# Side-chain changes in a nanobody against a Pseudomonas methyltransferase-related protein

The target was a Pseudomonas protein related to methylated-DNA--protein-cysteine methyltransferases. Its binding site combined helical surfaces with proline-containing loops.

Target sequence: MNCDPSPTQTPADIRREALYSTLMQVPAGSVVTYGQLAGLAGLGRAARWVGRTLSQLPEGSRLPWHRVVAAGGRISLPAGSPSGDEQRARLRDEGLSIVNNRVDIQRHGWRPIEHYG

Starting nanobody (VHH): QVQLVESGGGLVQAGGSLRLSCAASGRTSIIYHIGWFRRAPGKEREFVATIRWKDGSTFYTDSVKGRFTISRDHAKNTVSLQMNSLRPEDTAVYYCAAHKGGIGTFRDEDWNYWGQGTRVTVSA

The two are predicted to dock like this:
């Protein structure tokens, strides 16, 4: 018996669900880079796609998109832009300092697979 | 299913002004940001200005701050770009674009809908 695939179940839908599921795990006070998030979500080298996909989230999304930063902790959304200011405010509320447009990723980087030994 | 049509381009002397207009039609309720990009001869398309539809907040690239003003007309589903104190380096094809994400972006590859462009030439 062969069932027709639903037109709403696309490869892009599957990748988005993997990304969202992984992003929801990033706790308050922690950050990940776009590339780290792509890797953790099983998407390979997909940092640009992650950035594009997060840019398309609706206003008021409960996903913690503000916890995603560029390499070295740099915040890609410019200060003065609406979402750039929101991201900075939310990170500060979670206890992160932003210095020279960077968060301290050595201190606040999320490490979901710490150690089992 | 959003269509964008630009108008208002033309030839103007340095120091002059032009007003570009972008009319949006179709399923415009899905649009959160409308903005302008431009492509100068021999260069890549670059971000110019954006307005967030919900609250009217704006953001501009540094080279146009203080000279360009983006605004919206609620009744006509249009966005305008008032360009004052024009310089020869503002010469470009100007594109209206729309983005359906609430978070937004300034990379042209991430924007969802594009107009055909309107040419602006600023003579010395």
């Amino acid at each position: 018996m062969n069932c027709d695939p639903s037109p709403t179940q696309t490869p892009a839908d599957i990748r988005r669900e993997a990304l969202y599921s992984t992003l929801m795990q990033v706790p308050a006070g922690s950050v990940v880079t776009y590339g780290q998030l792509a890797g953790l979500a099983g998407l390979g080298r997909a940092a640009r796609w992650v950035g594009r996909t997060l840019s398309q989230l609706p206003e008021g999304s409960r996903l913690p998109w503000h916890r995603v930063v560029a390499a070295g902790g740099r915040i890609s959304l410019p200060a003065g832009s609406p979402s750039g200011d929101e991201q900075r405010a939310r990170l500060r509320d979670e206890g992160l300092s932003i210095v020279n447009n960077r968060v301290d990723i050595q201190r606040h980087g999320w490490r979901p697979i710490e150690h089992y030994g | 299913q959003v269509q964008l049509v630009e108008s208002g381009g033309g030839l103007v002397q340095a120091g002059g002004s032009l007003r570009l207009s972008c009319a949006a039609s179709g399923r415009t309720s899905i649009i959160y940001h409308i903005g302008w990009f431009r492509r100068a001869p021999g260069k890549e398309r670059e971000f110019v200005a954006t307005i967030r539809w919900k609250d009217g907040s704006t953001f501009y690239t540094d080279s146009v701050k203080g000279r360009f003003t983006i605004s919206r007309d609620h009744a006509k589903n249009t966005v305008s770009l008032q360009m004052n104190s024009l310089r020869p380096e503002d010469t470009a094809v100007y594109y209206c674009a729309a983005h359906k994400g609430g978070i937004g972006t300034f990379r042209d590859e991430d924007w969802n809908y594009w107009g055909q462009g309107t040419r602006v030439t600023v003579s010395a």

Numbering is sequential along each chain, with no antibody scheme. In the starting model, the binder's CDR3 ran along the target helix bearing Arg48, Arg52 and Ser55 and reached target Trp65. CDR2 met the target loop spanning Pro78 to Pro82, while CDR1 touched target Glu59.

All structures and binding effects were computed rather than measured. Each step was compared with the parent sequence, meaning the best design up to that point.

## Step 1: T105V

With T105V in place, predicted binding was weaker than for the parent sequence, which was kept. Thr105 in CDR3 had rested against target Ser55. Valine is similar in shape but lacks the hydroxyl, so polarity may matter here, although the variant gave no reliable model to confirm this.

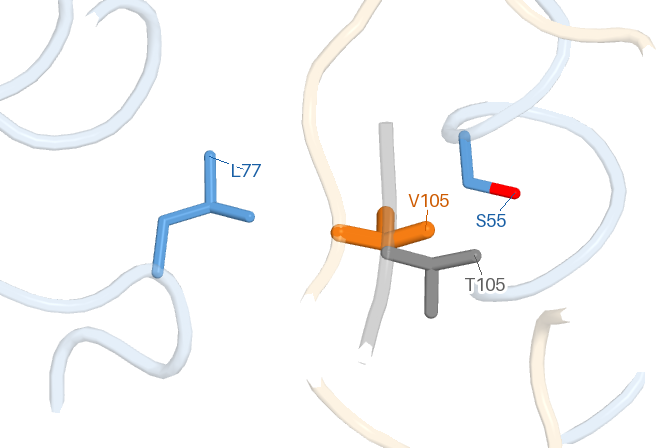
T105V beside target Ser55 and Leu77, with the old side chain gray, the new one orange and target residues blue. Throughout, dashed lines are the polar contacts of just the one model drawn; the discussion ignores those that don't recur across predictions.

## Step 2: G104R

Bearing G104R, the binder was predicted to bind far less strongly, and the change was dropped. Gly104 in CDR3 had shared a backbone hydrogen bond with target Ser55. The arginine could not be placed with confidence; a long, charged side chain may suit this largely uncharged patch poorly.

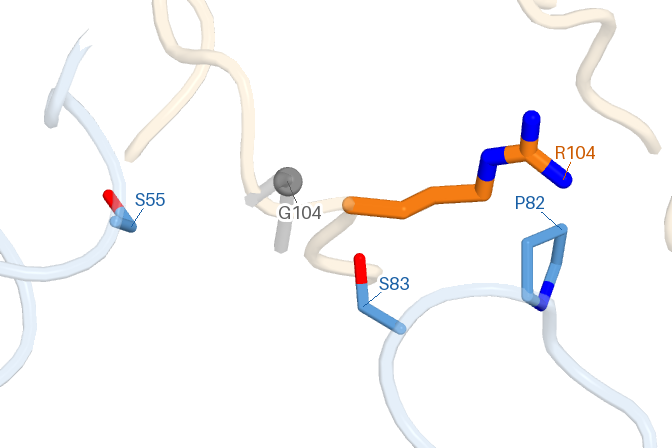
G104R with target Ser55, Pro82 and Ser83.

## Step 3: I103L+D110S

As for I103L+D110S, modelled binding was much looser, and both CDR3 changes were discarded. Binder Ile103 had nestled against target Ser55, Leu57 and Trp65, its backbone hydrogen-bonding to Leu57 and Ser83. Binder Asp110 had lain against target Arg52. No dependable structure emerged, and this pair alone could not apportion the loss.

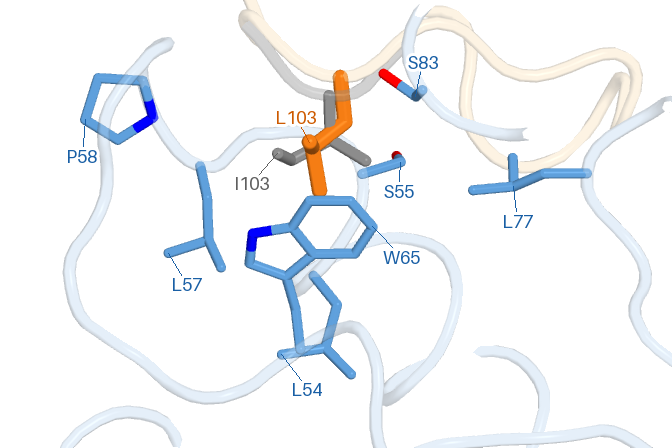
I103L among target Ser55, Leu57, Trp65 and Ser83.

## Step 4: I103L

Incorporating I103L alone sharply reduced predicted affinity, so the parent sequence stayed. Leucine was thus damaging even with binder Asp110 intact. Its contacts were uncertain, but it differs from isoleucine only in where it branches, suggesting that the surface around target Trp65 selects for shape as well as hydrophobicity.

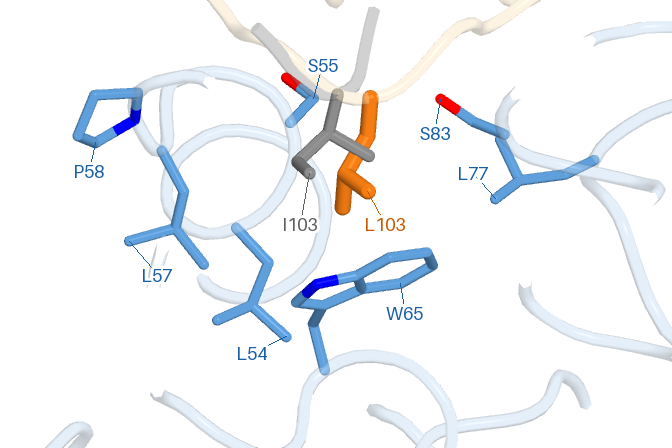
I103L with target Leu54, Leu57, Trp65 and Leu77.

## Step 5: K54H+I103W

K54H+I103W greatly weakened the computed interaction and was set aside. Lys54 in CDR2 had only grazed target Glu59, whereas binder Ile103 was closely engaged. Crowding by the bulky indole is plausible, but neither change was isolated and the bound arrangement remained unresolved.

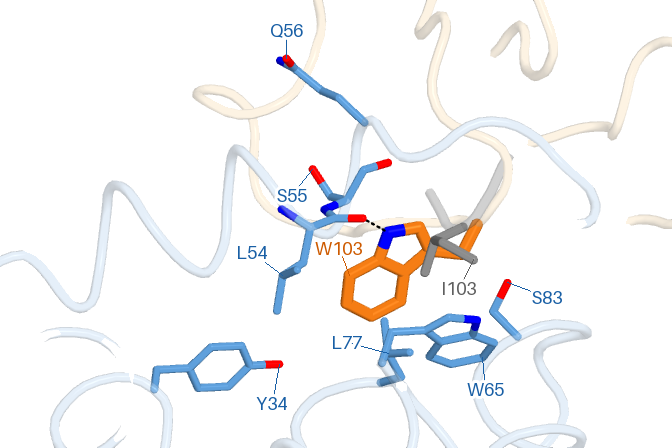
I103W near target Tyr34, Leu54, Ser55 and Trp65.

## Step 6: S57D+F59P

With S57D+F59P in CDR2, predicted binding was far weaker, and neither change was retained. Binder Phe59 had covered target Pro78, Gly80 and Ser81, while binder Ser57 had skimmed Pro82. Proline removes the aromatic surface and restricts the backbone, and aspartate adds a charge. Either might have hurt, but no trustworthy model was available to tell.

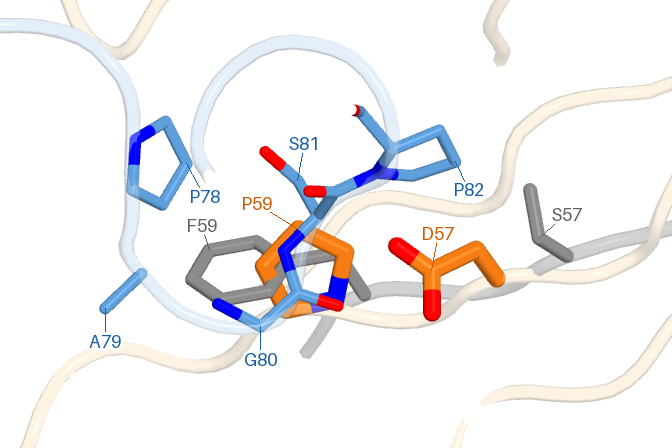
S57D+F59P beside the target loop from Pro78 to Pro82.

## Step 7: F106W

Carrying F106W, the binder was expected to bind much less strongly, leaving the parent sequence in place. Phe106 in CDR3 had leaned on target Pro78 and Ser81. Tryptophan preserves aromatic character, so its greater bulk may have been the difficulty, though its position was uncertain.

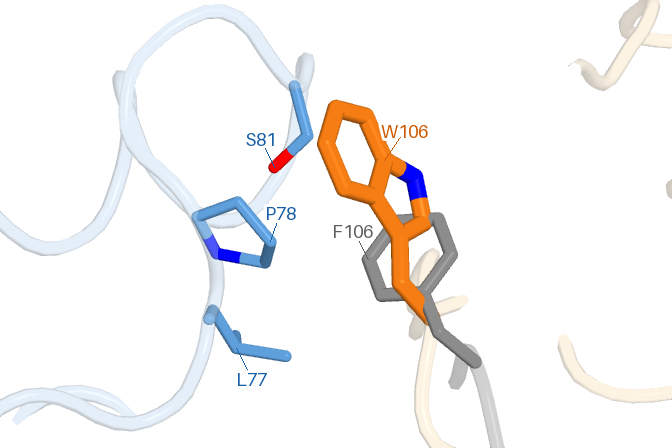
F106W with target Leu77, Pro78 and Ser81.

## Step 8: K54N+S57L

For K54N+S57L, modelled binding was far looser, and the pair was dropped. In CDR2, Lys54 had only brushed target Glu59, as Ser57 had target Pro82, and the variant yielded no convincing complex. Losing a positive charge near glutamate could have contributed, but such marginal contacts do not explain so large an effect.

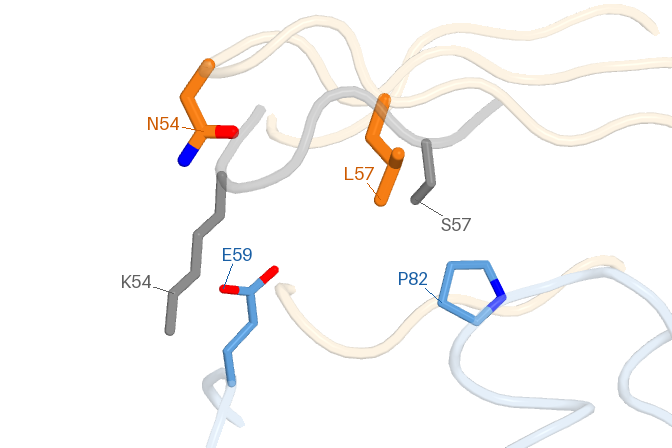
K54N+S57L with target Glu59 and Pro82.

## Step 9: Y32D+I103N

Introducing Y32D+I103N cut predicted affinity steeply, so neither change was kept. Tyr32 in CDR1 had rested on target Glu59, which an aspartate might repel. Asparagine at binder position 103 would offer a polar amide to hydrophobic target Leu57 and Trp65. Both explanations remained inferences, since the pair could not be modelled reliably.

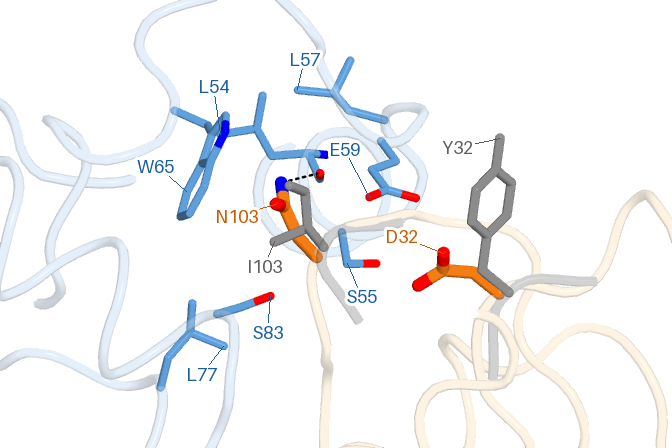
Y32D+I103N with target Leu57, Glu59 and Trp65.

## Step 10: R107D

The effect of R107D was to weaken the predicted interaction, and arginine stayed. Arg107 in CDR3 had hydrogen-bonded to the backbone of target Arg48, despite their like charges. Charge reversal might look attractive, but aspartate is shorter and its side chain cannot donate such a bond. That may have outweighed any attraction, although the new geometry was unclear.

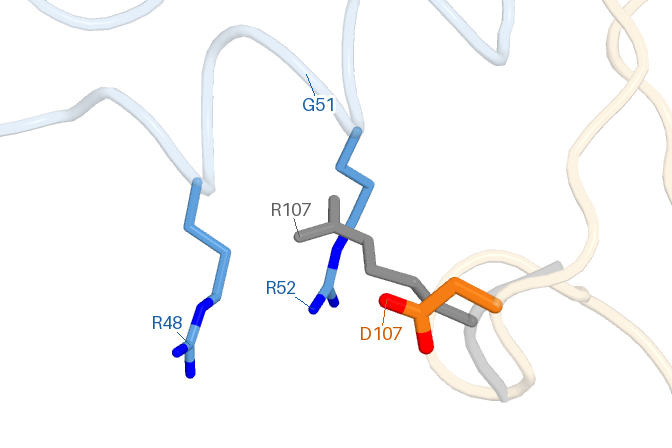
R107D beside target Arg48, Gly51 and Arg52.

## Step 11: G104F+F106L

With G104F+F106L in place, predicted binding was stronger, and this variant became the parent sequence. Where binder Gly104 had bonded to the backbone of target Ser55, Phe104 lay against target Ser81 and made a backbone hydrogen bond to Ser83. Binder Leu106 kept the contact with target Pro78 but gave up Ser81.

Elsewhere in CDR3, Asn112 and the backbone of Asp110 gained hydrogen bonds to target Gln56, while binder Ile103 lost its contacts with target Leu57 and Ser83. The loop appeared to have resettled as bulk moved between positions, and neither change could be credited alone.

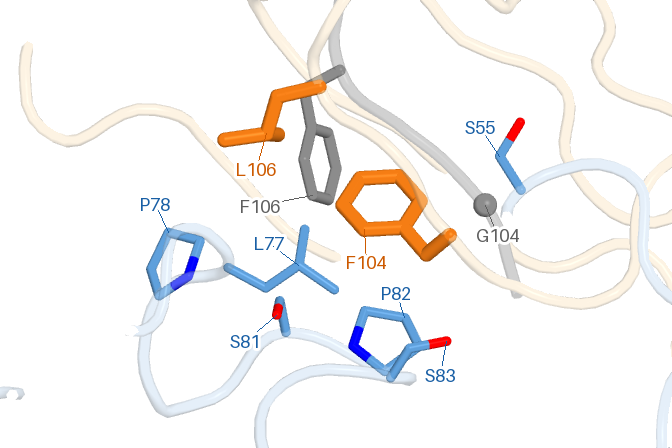
G104F+F106L with target Ser55, Pro78, Ser81 and Ser83.

## Step 12: H33Y

Bearing H33Y, the binder was predicted to bind more strongly, and the change was carried forward. In CDR1, His33 had scarcely reached target Pro82, and Tyr33 only brushed Pro82 and Ser83. These faint contacts did not account for the gain.

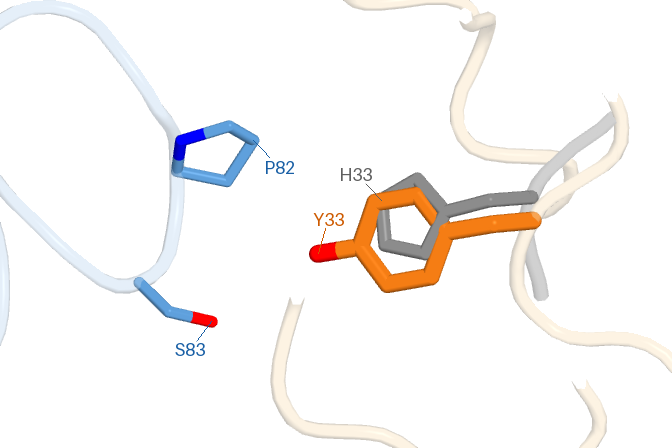
H33Y near target Pro82 and Ser83.

## Step 13: Y32K+G102W

In the case of Y32K+G102W, modelled binding was tighter, and both changes entered the parent sequence. Trp102 in CDR3 preserved glycine's backbone hydrogen bond with target Leu57 and added packing against target Pro58 and Glu59. Binder Lys32 lost tyrosine's contact with Glu59 and found no lasting partner. The indole's broad surface is a plausible source of the gain, but it was not tested alone.

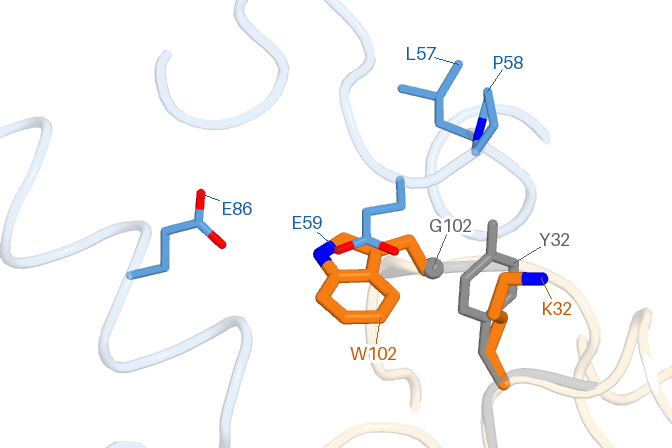
Y32K+G102W with target Leu57, Pro58, Glu59 and Glu86.

## Step 14: R52I

Incorporating R52I greatly reduced predicted affinity, and the change was rejected. Ile52 in CDR2 touched target Pro82, as arginine had. Binder Trp102 even gained contacts with target Pro82 and Glu86, and binder Ile103 with target Leu77. However, binder Lys54 lost the packing and salt bridge it had by then formed with target Glu59. The arginine may therefore have supported that pairing indirectly.

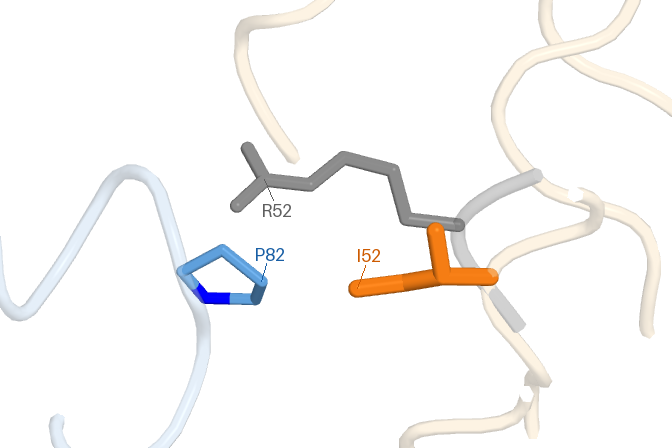
R52I beside target Pro82.

## Step 15: H99V+W102I

H99V+W102I severely weakened the computed interaction, so the parent sequence stood. In CDR3, His99 had touched target Ser55 and hydrogen-bonded to its backbone, while Trp102 had covered target Pro58 and Glu59. Valine's side chain cannot hydrogen-bond, and isoleucine offers less surface than tryptophan. Either loss could have mattered, but the variant's contacts could not be established.

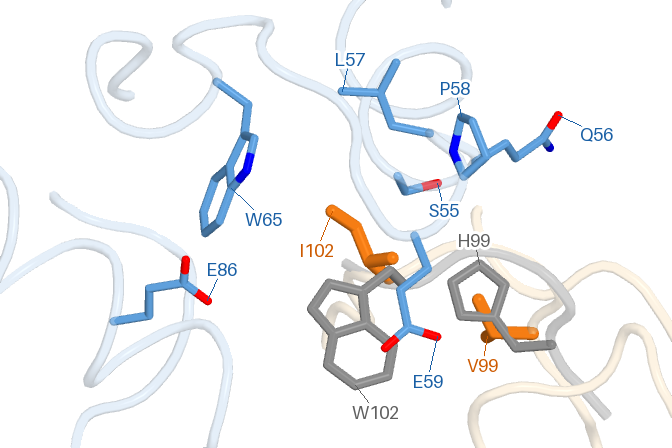
H99V+W102I with target Ser55, Leu57, Pro58 and Glu59.

## The resulting design

The best design carried Y32K+H33Y+G102W+G104F+F106L. Its predicted binding was far stronger than that of the starting nanobody, and its interface was modelled with confidence.

Final sequence: QVQLVESGGGLVQAGGSLRLSCAASGRTSIIKYIGWFRRAPGKEREFVATIRWKDGSTFYTDSVKGRFTISRDHAKNTVSLQMNSLRPEDTAVYYCAAHKGWIFTLRDEDWNYWGQGTRVTVSA

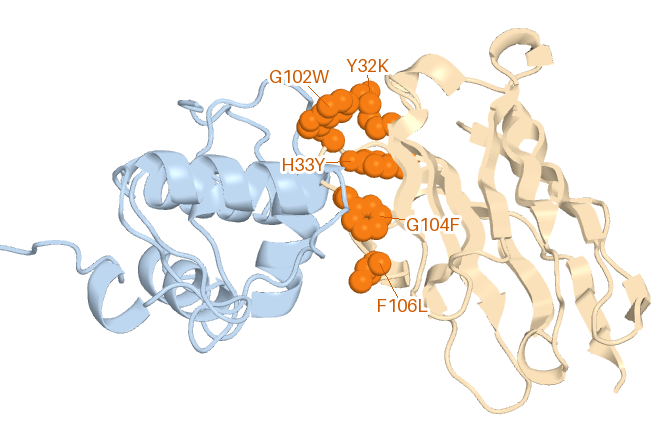
The whole final complex, with the target pale blue, the binder pale orange and side chains that differ from the start as orange spheres.

## What this target wants from a binder

The predictions favored a hydrophobic CDR3 center with specific shapes. Binder Trp102 covered target Pro58 and Glu59, binder Ile103 fitted against target Leu54, Ser55 and Trp65, and binder Phe104 and Leu106 shared the target's Pro78 loop with the aromatic Phe59 of CDR2.

Around that center, they favored polar side chains: binder His99 and Thr105 at target Ser55, binder Arg107 and Glu109 at target Arg48, and binder Asp110 and Asn112 at target Gln56. They also preferred tyrosine at binder position 33, arginine at 52, and a lysine at 54 paired with target Glu59.

The models argued against leucine at binder position 103, arginine at 104, valine at 105, tryptophan at 106, aspartate at 107 and isoleucine at 52. Tryptophan or asparagine at 103 and proline at 59 also fared badly, though they were tried only in pairs. Even conservative swaps were predicted to be costly where a side chain's shape or polarity already seemed to match the target.